# Nanobody replacements against a DUF4326 domain protein

Target, a DUF4326 domain-containing protein from a Nitrospinota bacterium: MDTTVVNLNDYLEEQGSGFLVRIDRMTKWGNPFRIGQDGDRDAVIEKYRRWLWKKIRNEEVDLYQLADLQGCDLGCHCHPLPCHGDVLARAAEWAARYLDGMPKEVGRGELGYALPEFNHPLA

Starting nanobody (VHH, 117 residues, numbered sequentially): EVQLVESGGGLVQPGGSLRLSCAASGGTFNIRVMGWFRQAPGKEREFVAAIFELSGNIAYADSVKGRFTISADNSKNTAYLQMNSLKPEDTAVYYCAKSDVTGGPDWGQGTLVTVSS

In silico complex, binder last:
């Protein structure tokens, strides 16, 4: 709701509507999996989801930086087609809730990270 | 309802400096980002600078890097934009903006900055 995915080409023509954060391959938020080499569009998005979740579980993602994306426009080159930005927007919402201290059901992660057992936003 | 009040605009010669302030009031909760946009006559509004509440990260438009500095005083819900080495192309109405957990952005009324000989 509060975090949207936008196409950078269209955004340049309608600029000034919100805070833009680039999520393309020029940034750490980019999808390292390529359509064709790593599967079709749905497959590479799923690989991104699993890859991002693994990095979160391994504490290789700064949760404050991830939560900062909430309420921003996430700029990619794929929108309105499905893309990793949809995964990232949901992950940002999760991170913001986690840091605000929302109550949660906890399970064990590999690094002792308290993670929800159900409806993982990246699953 | 949230209100953003900008101040500090004015006329300045090329190479000069100005400091803009933006105070947020009226029920602001859990601000995620505050920043500045600008709109020159006949052009679309463009991003200038932002400071993120949770990480402390700062972002600048390429055209202002090294000349402008954004900062915040969270105890006052105020953001500042120090503008140095001003150029005629910096002439614009500067808008303060913020986003919080309820979405955004919310916009200020704007303050005019004119850089001219």
């Amino acid at each position: 709701m509060d975090t949207t995915v936008v196409n950078l080409n269209d955004y340049l023509e309608e600029q000034g509507s919100g805070f833009l954060v680039r999520i393309d391959r020029m940034t750490k938020w980019g999808n390292p999996f390529r359509i064709g080499q790593d599967g079709d569009r749905d497959a590479v998005i799923e690989k991104y989801r699993r890859w991002l979740w693994k990095k979160i579980r391994n504490e290789e993602v700064d949760l404050y930086q991830l939560a900062d994306l909430q309420g921003c426009d996430l700029g990619c080159h794929c929108h309105p087609l499905p893309c990793h930005g949809d995964v990232l927007a949901r992950a940002a919402e999760w991170a913001a809730r986690y840091l605000d201290g929302m109550p949660k059901e906890v399970g064990r992660g590999e690094l002792g990270y308290a993670l929800p057992e159900f409806n993982h936003p990246l699953a | 309802e949230v209100q953003l009040v900008e101040s500090g605009g004015g006329l300045v010669q090329p190479g000069g400096s100005l400091r803009l302030s933006c105070a947020a009031s009226g029920g602001t909760f859990n601000i995620r980002v505050m920043g500045w946009f600008r709109q020159a006559p006949g052009k679309e509004r463009e991003f200038v600078a932002a400071i993120f509440e949770l990480s402390g990260n700062i972002a600048y438009a390429d055209s202002v890097k090294g000349r402008f500095t954004i900062s915040a005083d969270n105890s006052k819900n105020t953001a500042y934009l120090q503008m140095n080495s001003l150029k005629p192309e910096d002439t614009a109405v500067y808008y303060c903006a913020k986003s919080d957990v309820t979405g955004g952005p919310d916009w200020g009324q704007g303050t005019l900055v004119t850089v001219s000989s």

The site on the target comprised helical residues (E13, E14, Y64, Q65, A67, D68, A96, L99, D100), strand residues F19 and V21, and loop residues (D2, L12, S17, G18, Q70, G71, C72). Every structure and outcome described here was computed, and none was measured. Each mutant was made from the incumbent, the best nanobody up to that point, and compared with it. The first incumbent was the starting design, which could not be placed reliably on the target.

## The three CDR loops

The first mutant carried T102R and G103R in CDR3, where neither original residue had contacts that could be assigned. The pair gave a predicted loss. The position of the nanobody remained uncertain, so there were no contacts to explain the result.

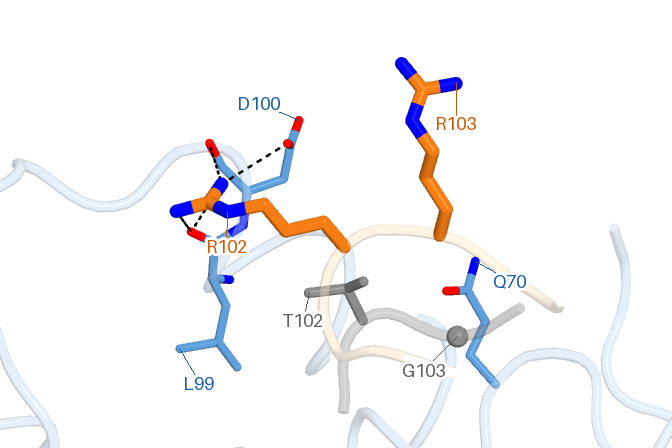
T102R and G103R near target Q70, L99 and D100, with the old binder laid onto the new pose, old side chains in gray, new ones in orange and target residues in blue. Throughout, dashed lines are the polar contacts of just the one model drawn; a bond that most other predictions lack is treated as absent in the text.

F52K exchanged an aromatic ring in CDR2, with no known partner at this stage, for a flexible, positively charged chain. A predicted loss followed. This mutant also lacked a dependable placement, although giving up a hydrophobic surface was one possible cost.

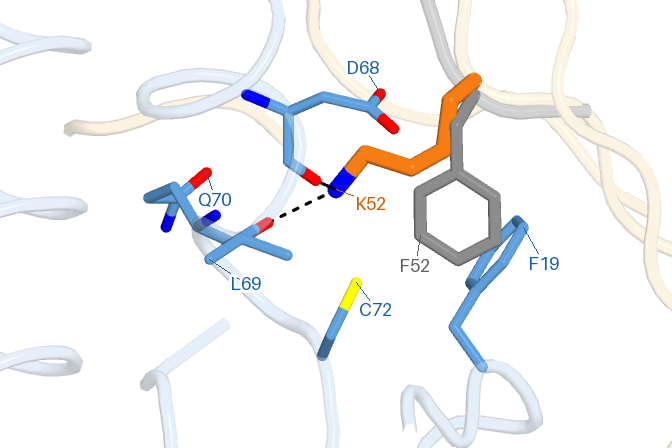
F52K near target F19, D68, Q70 and C72, with the old binder laid onto the new pose.

R32L in CDR1 came together with P105T in CDR3, again at positions whose contacts were unknown. The result was a predicted loss. The complex was still poorly defined, and the effects of removing a charge and removing a proline could not be separated.

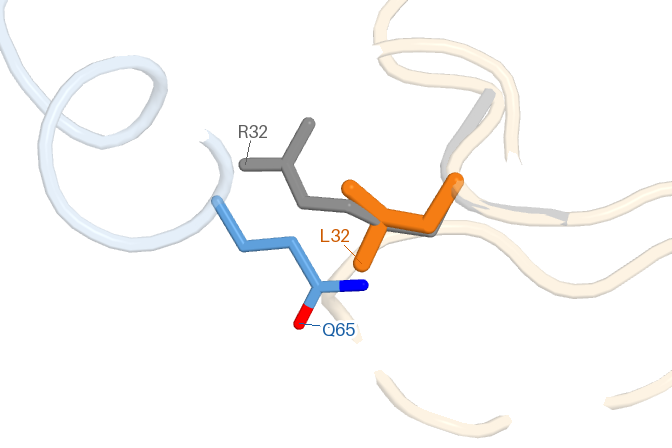
R32L near target Q65, with the old binder laid onto the new pose.

I31Y and V101R replaced two aliphatic residues, in CDR1 and CDR3, that had no established partners. This mutant produced a predicted gain and became the incumbent. The nanobody now had a defined position, in which R101 formed a salt bridge with target D100 and Y31 made no consistent target contact. The charge pair was the more obvious explanation, but neither replacement was tested alone.

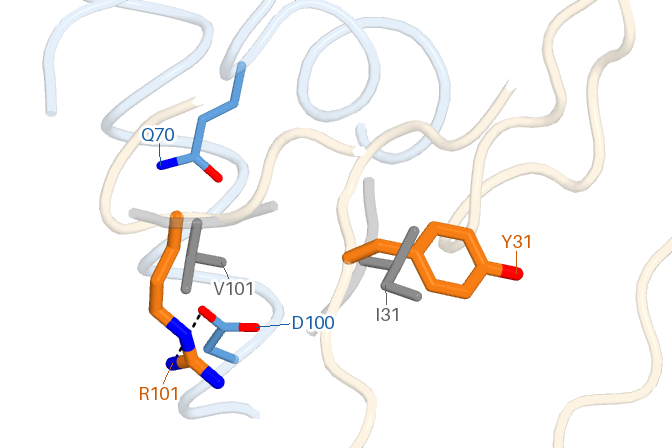
V101R and I31Y, with target Q70 and D100.

## CDR2 and the surface around target D68

S55T added a methyl group to a CDR2 serine that lay against target Y64 and hydrogen-bonded to target D68 through both its side chain and its backbone. It came out as a predicted loss. T55 touched target Y64, Q65 and D68, and R101 picked up packing against target D100, but the backbone hydrogen bond to D68 disappeared. The branched side chain probably disturbed a close fit, and the extra contact did not compensate.

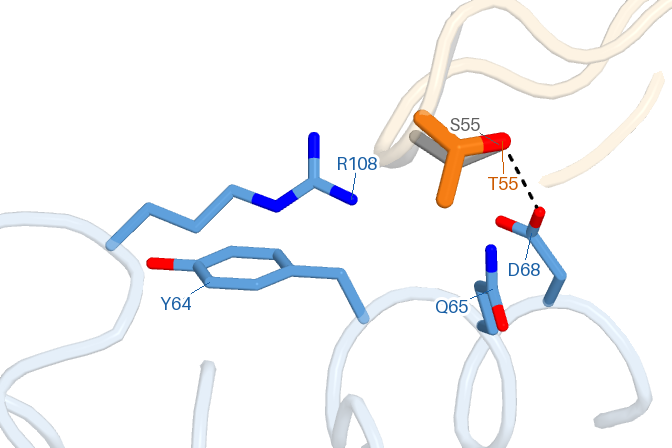
S55T, with target Y64, Q65, D68 and R108.

F52M and L54P altered two CDR2 residues at once. F52 had rested against target D68, while L54 had only grazed target Y64, A67, D68 and L99. The predicted loss was large, and the mutant no longer had a reliable position on the target. Proline restricts the backbone and lacks an amide hydrogen, so it may have distorted the loop, though removal of the F52 ring could also have contributed.

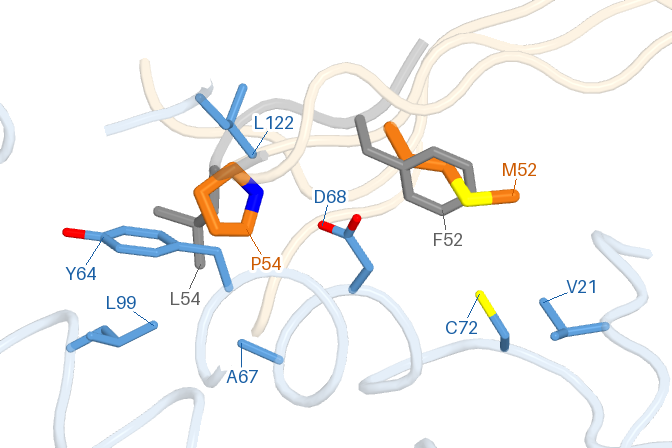
L54P and F52M, with target V21, Y64, A67, D68 and L99.

S55Q put a longer polar side chain in place of the serine that touched target Y64 and made two hydrogen bonds to target D68. This brought a large predicted loss, with no trustworthy placement. Glutamine can donate hydrogen bonds too, but its amide probably reached too far to reproduce the serine's short connection.

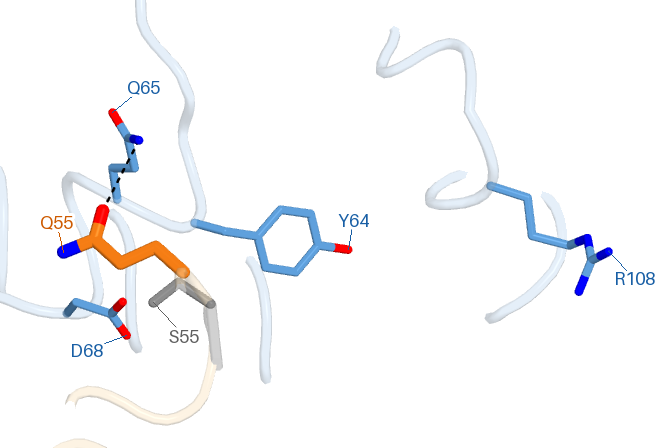
S55Q, with target Y64, Q65, D68 and R108.

G35D in CDR1 and G103L in CDR3 added side chains to glycines that had brushed target F19 and M1, respectively. Together they caused a large predicted loss, and the arrangement of the complex became uncertain. A carboxylate beside the F19 ring may have been costly to bury, or either position may have needed glycine's small size.

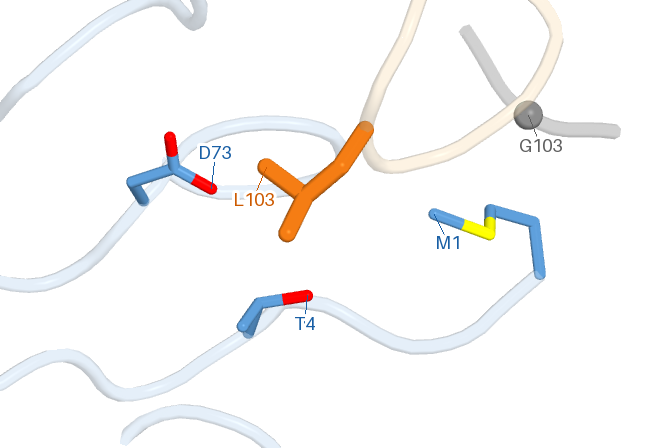
G103L near target M1, T4 and D73, with the mutant laid onto the incumbent's pose.

## The helical face and the neighbouring loops

L54Y was combined with S99K. In CDR2, L54 had made only glancing contact with target Y64, A67, D68 and L99. In CDR3, S99 had lain against target G71 and hydrogen-bonded to its backbone. The outcome was a predicted gain, and both replacements entered the incumbent.

The nanobody shifted on the target. Y54 now fitted against target Y64, A67, D68, A96, L99 and D100, with a backbone hydrogen bond to D68 and a side-chain hydrogen bond to D100. K99 kept the interactions with target G71 and also reached target S17 and F19. Tyrosine's broad ring and polar tip appeared well suited to this mixed helical surface, although the pair could not show how much each replacement contributed.

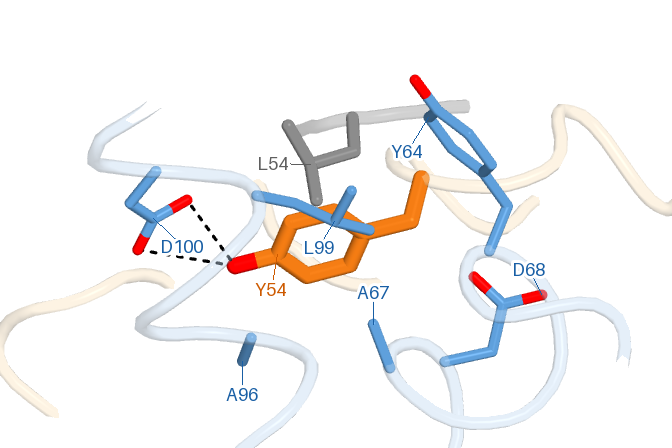
L54Y, with target Y64, A67, D68, A96, L99 and D100.

F52T and G103Y changed the phenylalanine beside target D68 and a CDR3 glycine that now had no lasting target contact. A large predicted loss resulted. The nanobody moved, with T52 touching target V21 and D68, while Y103 found no steady partner. R32 gained contact with target A67, D68 and A96, but Y54 lost A67 and A96, and nanobody A50 lost target F19. Either replacement could have caused the shift, which seemed to trade away useful hydrophobic packing.

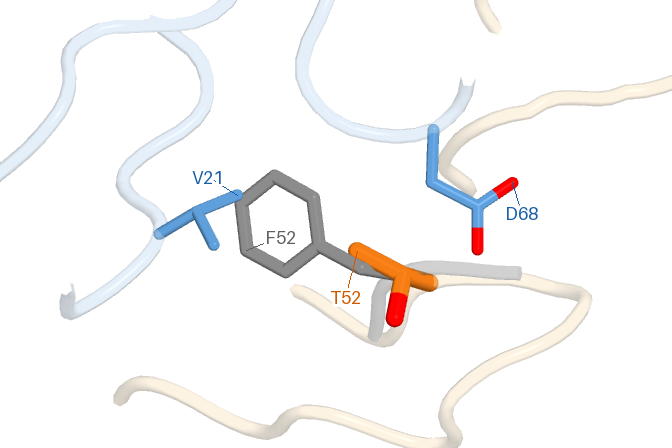
F52T, with target V21 and D68 and the old binder laid onto the new pose.

Y54M replaced the tyrosine that spread across the target helices and hydrogen-bonded to target D68 and D100. The comparison showed a predicted loss. M54 retained contact only with target A67 and L99, and both hydrogen bonds were gone. Like the earlier leucine, methionine offered a hydrophobic chain without a ring or hydroxyl, which suggested that hydrophobicity alone was not enough here.

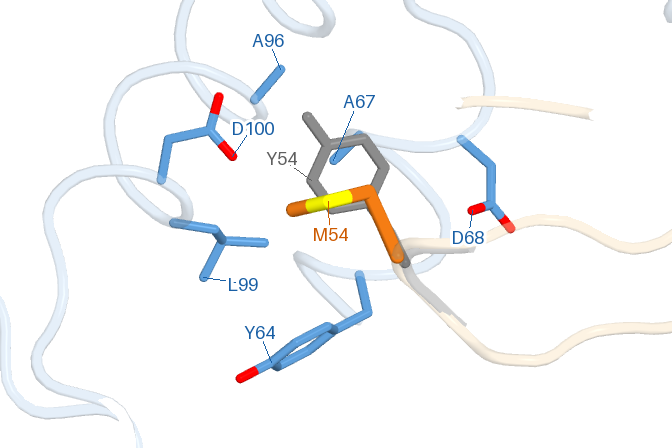
Y54M, with target Y64, A67, D68, A96, L99 and D100.

F52I and S55N changed two CDR2 residues that both contacted target D68. S55, still making its two hydrogen bonds, now lay against target Q65 as well as Y64. The mutant showed a large predicted loss and could not be positioned with confidence. Crowding by asparagine would have been consistent with the other results at position 55, but the missing ring at position 52 was also a possible cause.

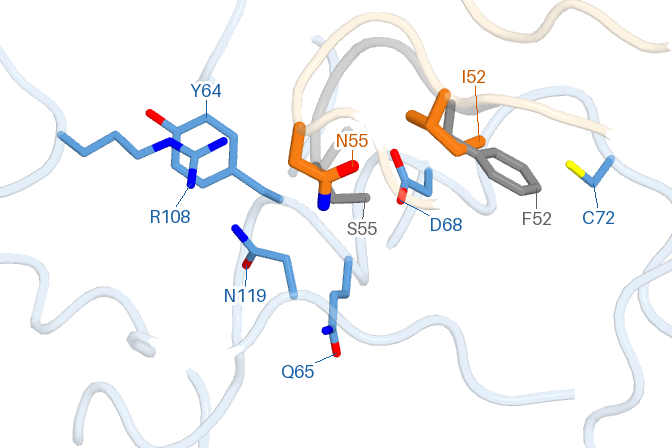
S55N and F52I near target Y64, Q65, D68 and C72, with the mutant laid onto the incumbent's pose.

## The F19 strand and the polar surface beside it

V33I lengthened a CDR1 side chain that sat against target F19. Predicted binding was essentially unchanged, and the incumbent kept its valine. I33 met the same ring and gained no other partner, so the extra carbon seemed to be tolerated without adding anything useful.

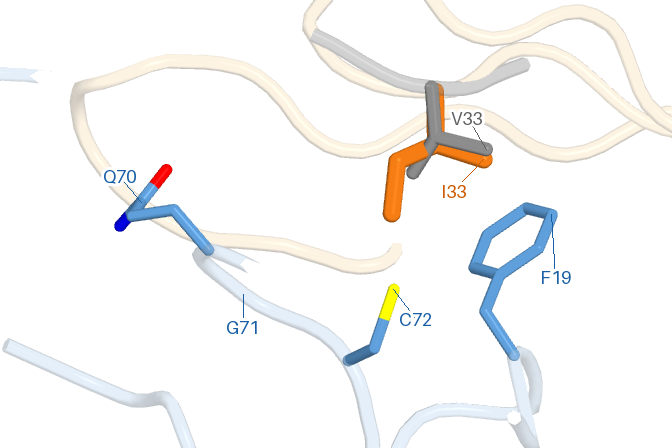
V33I, with target F19, Q70, G71 and C72.

S55E introduced an acid at the serine that adjoined target Y64 and Q65 and hydrogen-bonded to target D68. It led to a large predicted loss and left no well-defined complex. Glutamate would be expected to repel D68 and could not donate the serine's side-chain hydrogen bond. Since neutral glutamine had fared similarly, length was probably a problem as well.

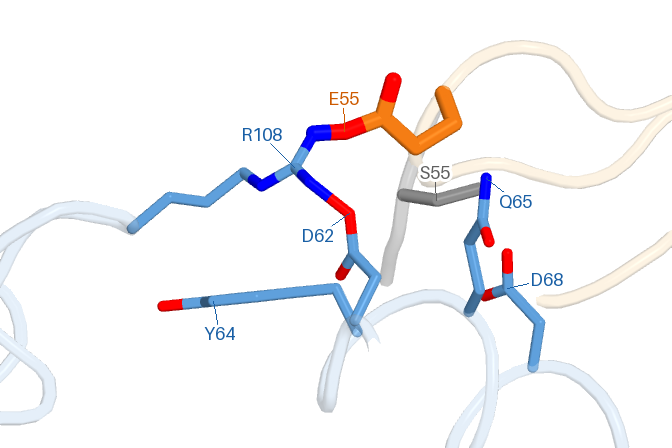
S55E, with target D62, Y64, Q65, D68 and R108.

E53G removed a CDR2 side chain that had made only marginal contact with target D68. This yielded a predicted gain, and the mutant took over as the incumbent. G53 likewise only skimmed D68, but the neighbouring F52 gained contact with target V21. Removing a negative charge near D68 may have relieved repulsion, and glycine's flexibility may have let the loop settle more closely.

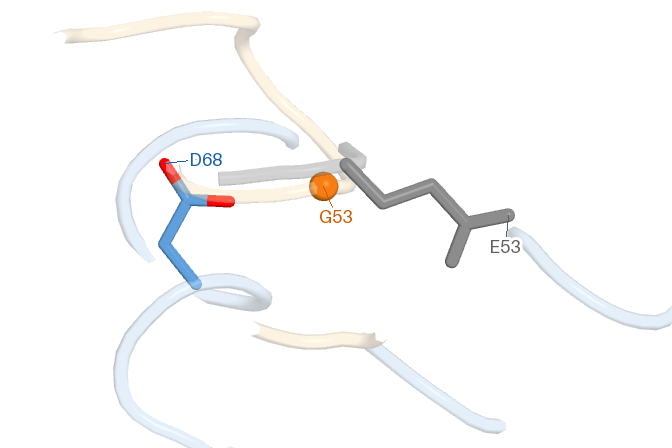
E53G, with target D68.

S55L and N57F made CDR2 more hydrophobic. S55 had retained its contacts with target Y64 and Q65 and both bonds to D68, whereas N57 had lightly touched target Q65 and D68. The predicted loss for this pair was large, with no credible placement remaining. Leucine had no hydroxyl to offer D68, and either bulky side chain may have crowded this polar surface.

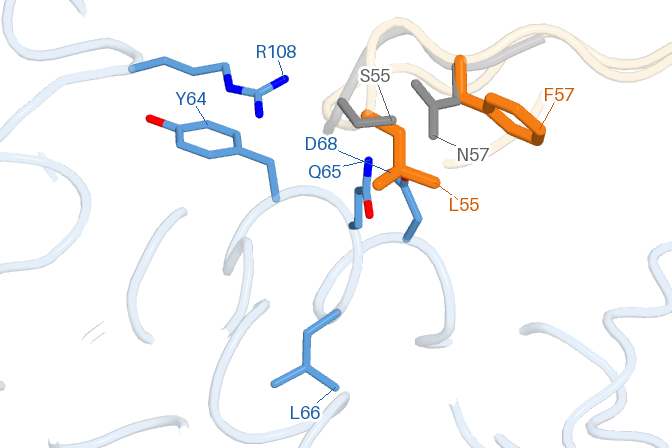
S55L and N57F near target Y64, Q65, D68 and R108, with the mutant laid onto the incumbent's pose.

R32L was then tested alone. The CDR1 arginine had lain along target Q70, hydrogen-bonded to it and formed a salt bridge with target D100. There was no clear predicted gain or loss, and the incumbent stayed. L32 touched target M1 and Q70 without making either polar interaction, and R101 lost its packing against target D100. Meanwhile F52 reached target C72, and S55 gained a backbone hydrogen bond to target R108. These new contacts may have offset the lost ones.

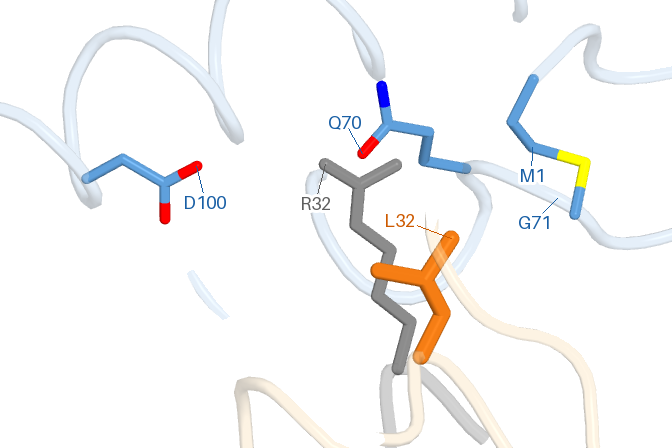
R32L, with target M1, Q70, G71 and D100.

## The whole interface

The best design carried I31Y, E53G, L54Y, S99K and V101R. It represented a large predicted gain over the starting nanobody, although its interface was modelled with only moderate confidence.

Final nanobody: EVQLVESGGGLVQPGGSLRLSCAASGGTFNYRVMGWFRQAPGKEREFVAAIFGYSGNIAYADSVKGRFTISADNSKNTAYLQMNSLKPEDTAVYYCAKKDRTGGPDWGQGTLVTVSS

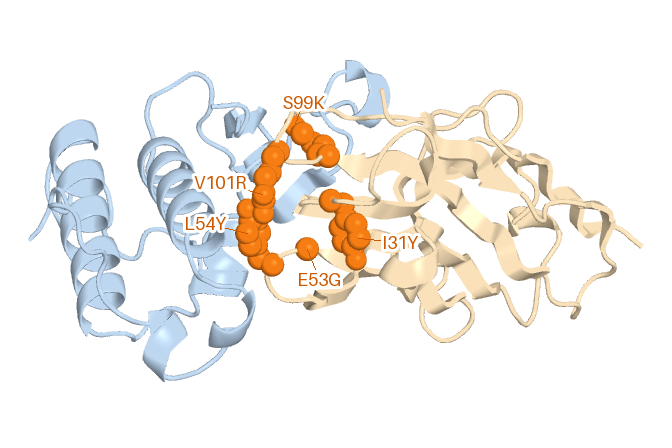
The final complex, with the target in pale blue, the nanobody in pale orange and the side chains that differ from the start as orange spheres.

The predictions favored a CDR2 fitted closely around target D68. Position 55 was best served by serine, small enough to sit beside target Y64 and Q65 while bonding to D68 through side chain and backbone. Position 54 favored tyrosine, which covered the helical face and hydrogen-bonded to target D100. Glycine was preferred to glutamate at position 53. Phenylalanine at position 52 lay against target V21 and D68, and every mutant that replaced it lost ground, though most carried a second replacement.

The favored design also set positive side chains against target acids, with R32 and R101 meeting D100 and K99 meeting D2. R32 could be exchanged for leucine at little predicted cost, and the other two were never tested individually. Target F19 was surrounded by nanobody V33, F37, A50 and the chain of K99, with valine and isoleucine about equal at position 33. In the framework, the backbones of R45 and F47 hydrogen-bonded to target E14 and E13, respectively, while E44 remained close to the like charge of target E14.

The predictions argued against enlarging S55, placing acids near target D68, or exchanging Y54 for a plain hydrophobic chain. On weaker evidence from paired replacements, they also disfavored proline at position 54, aspartate at position 35 and bulky side chains at position 103.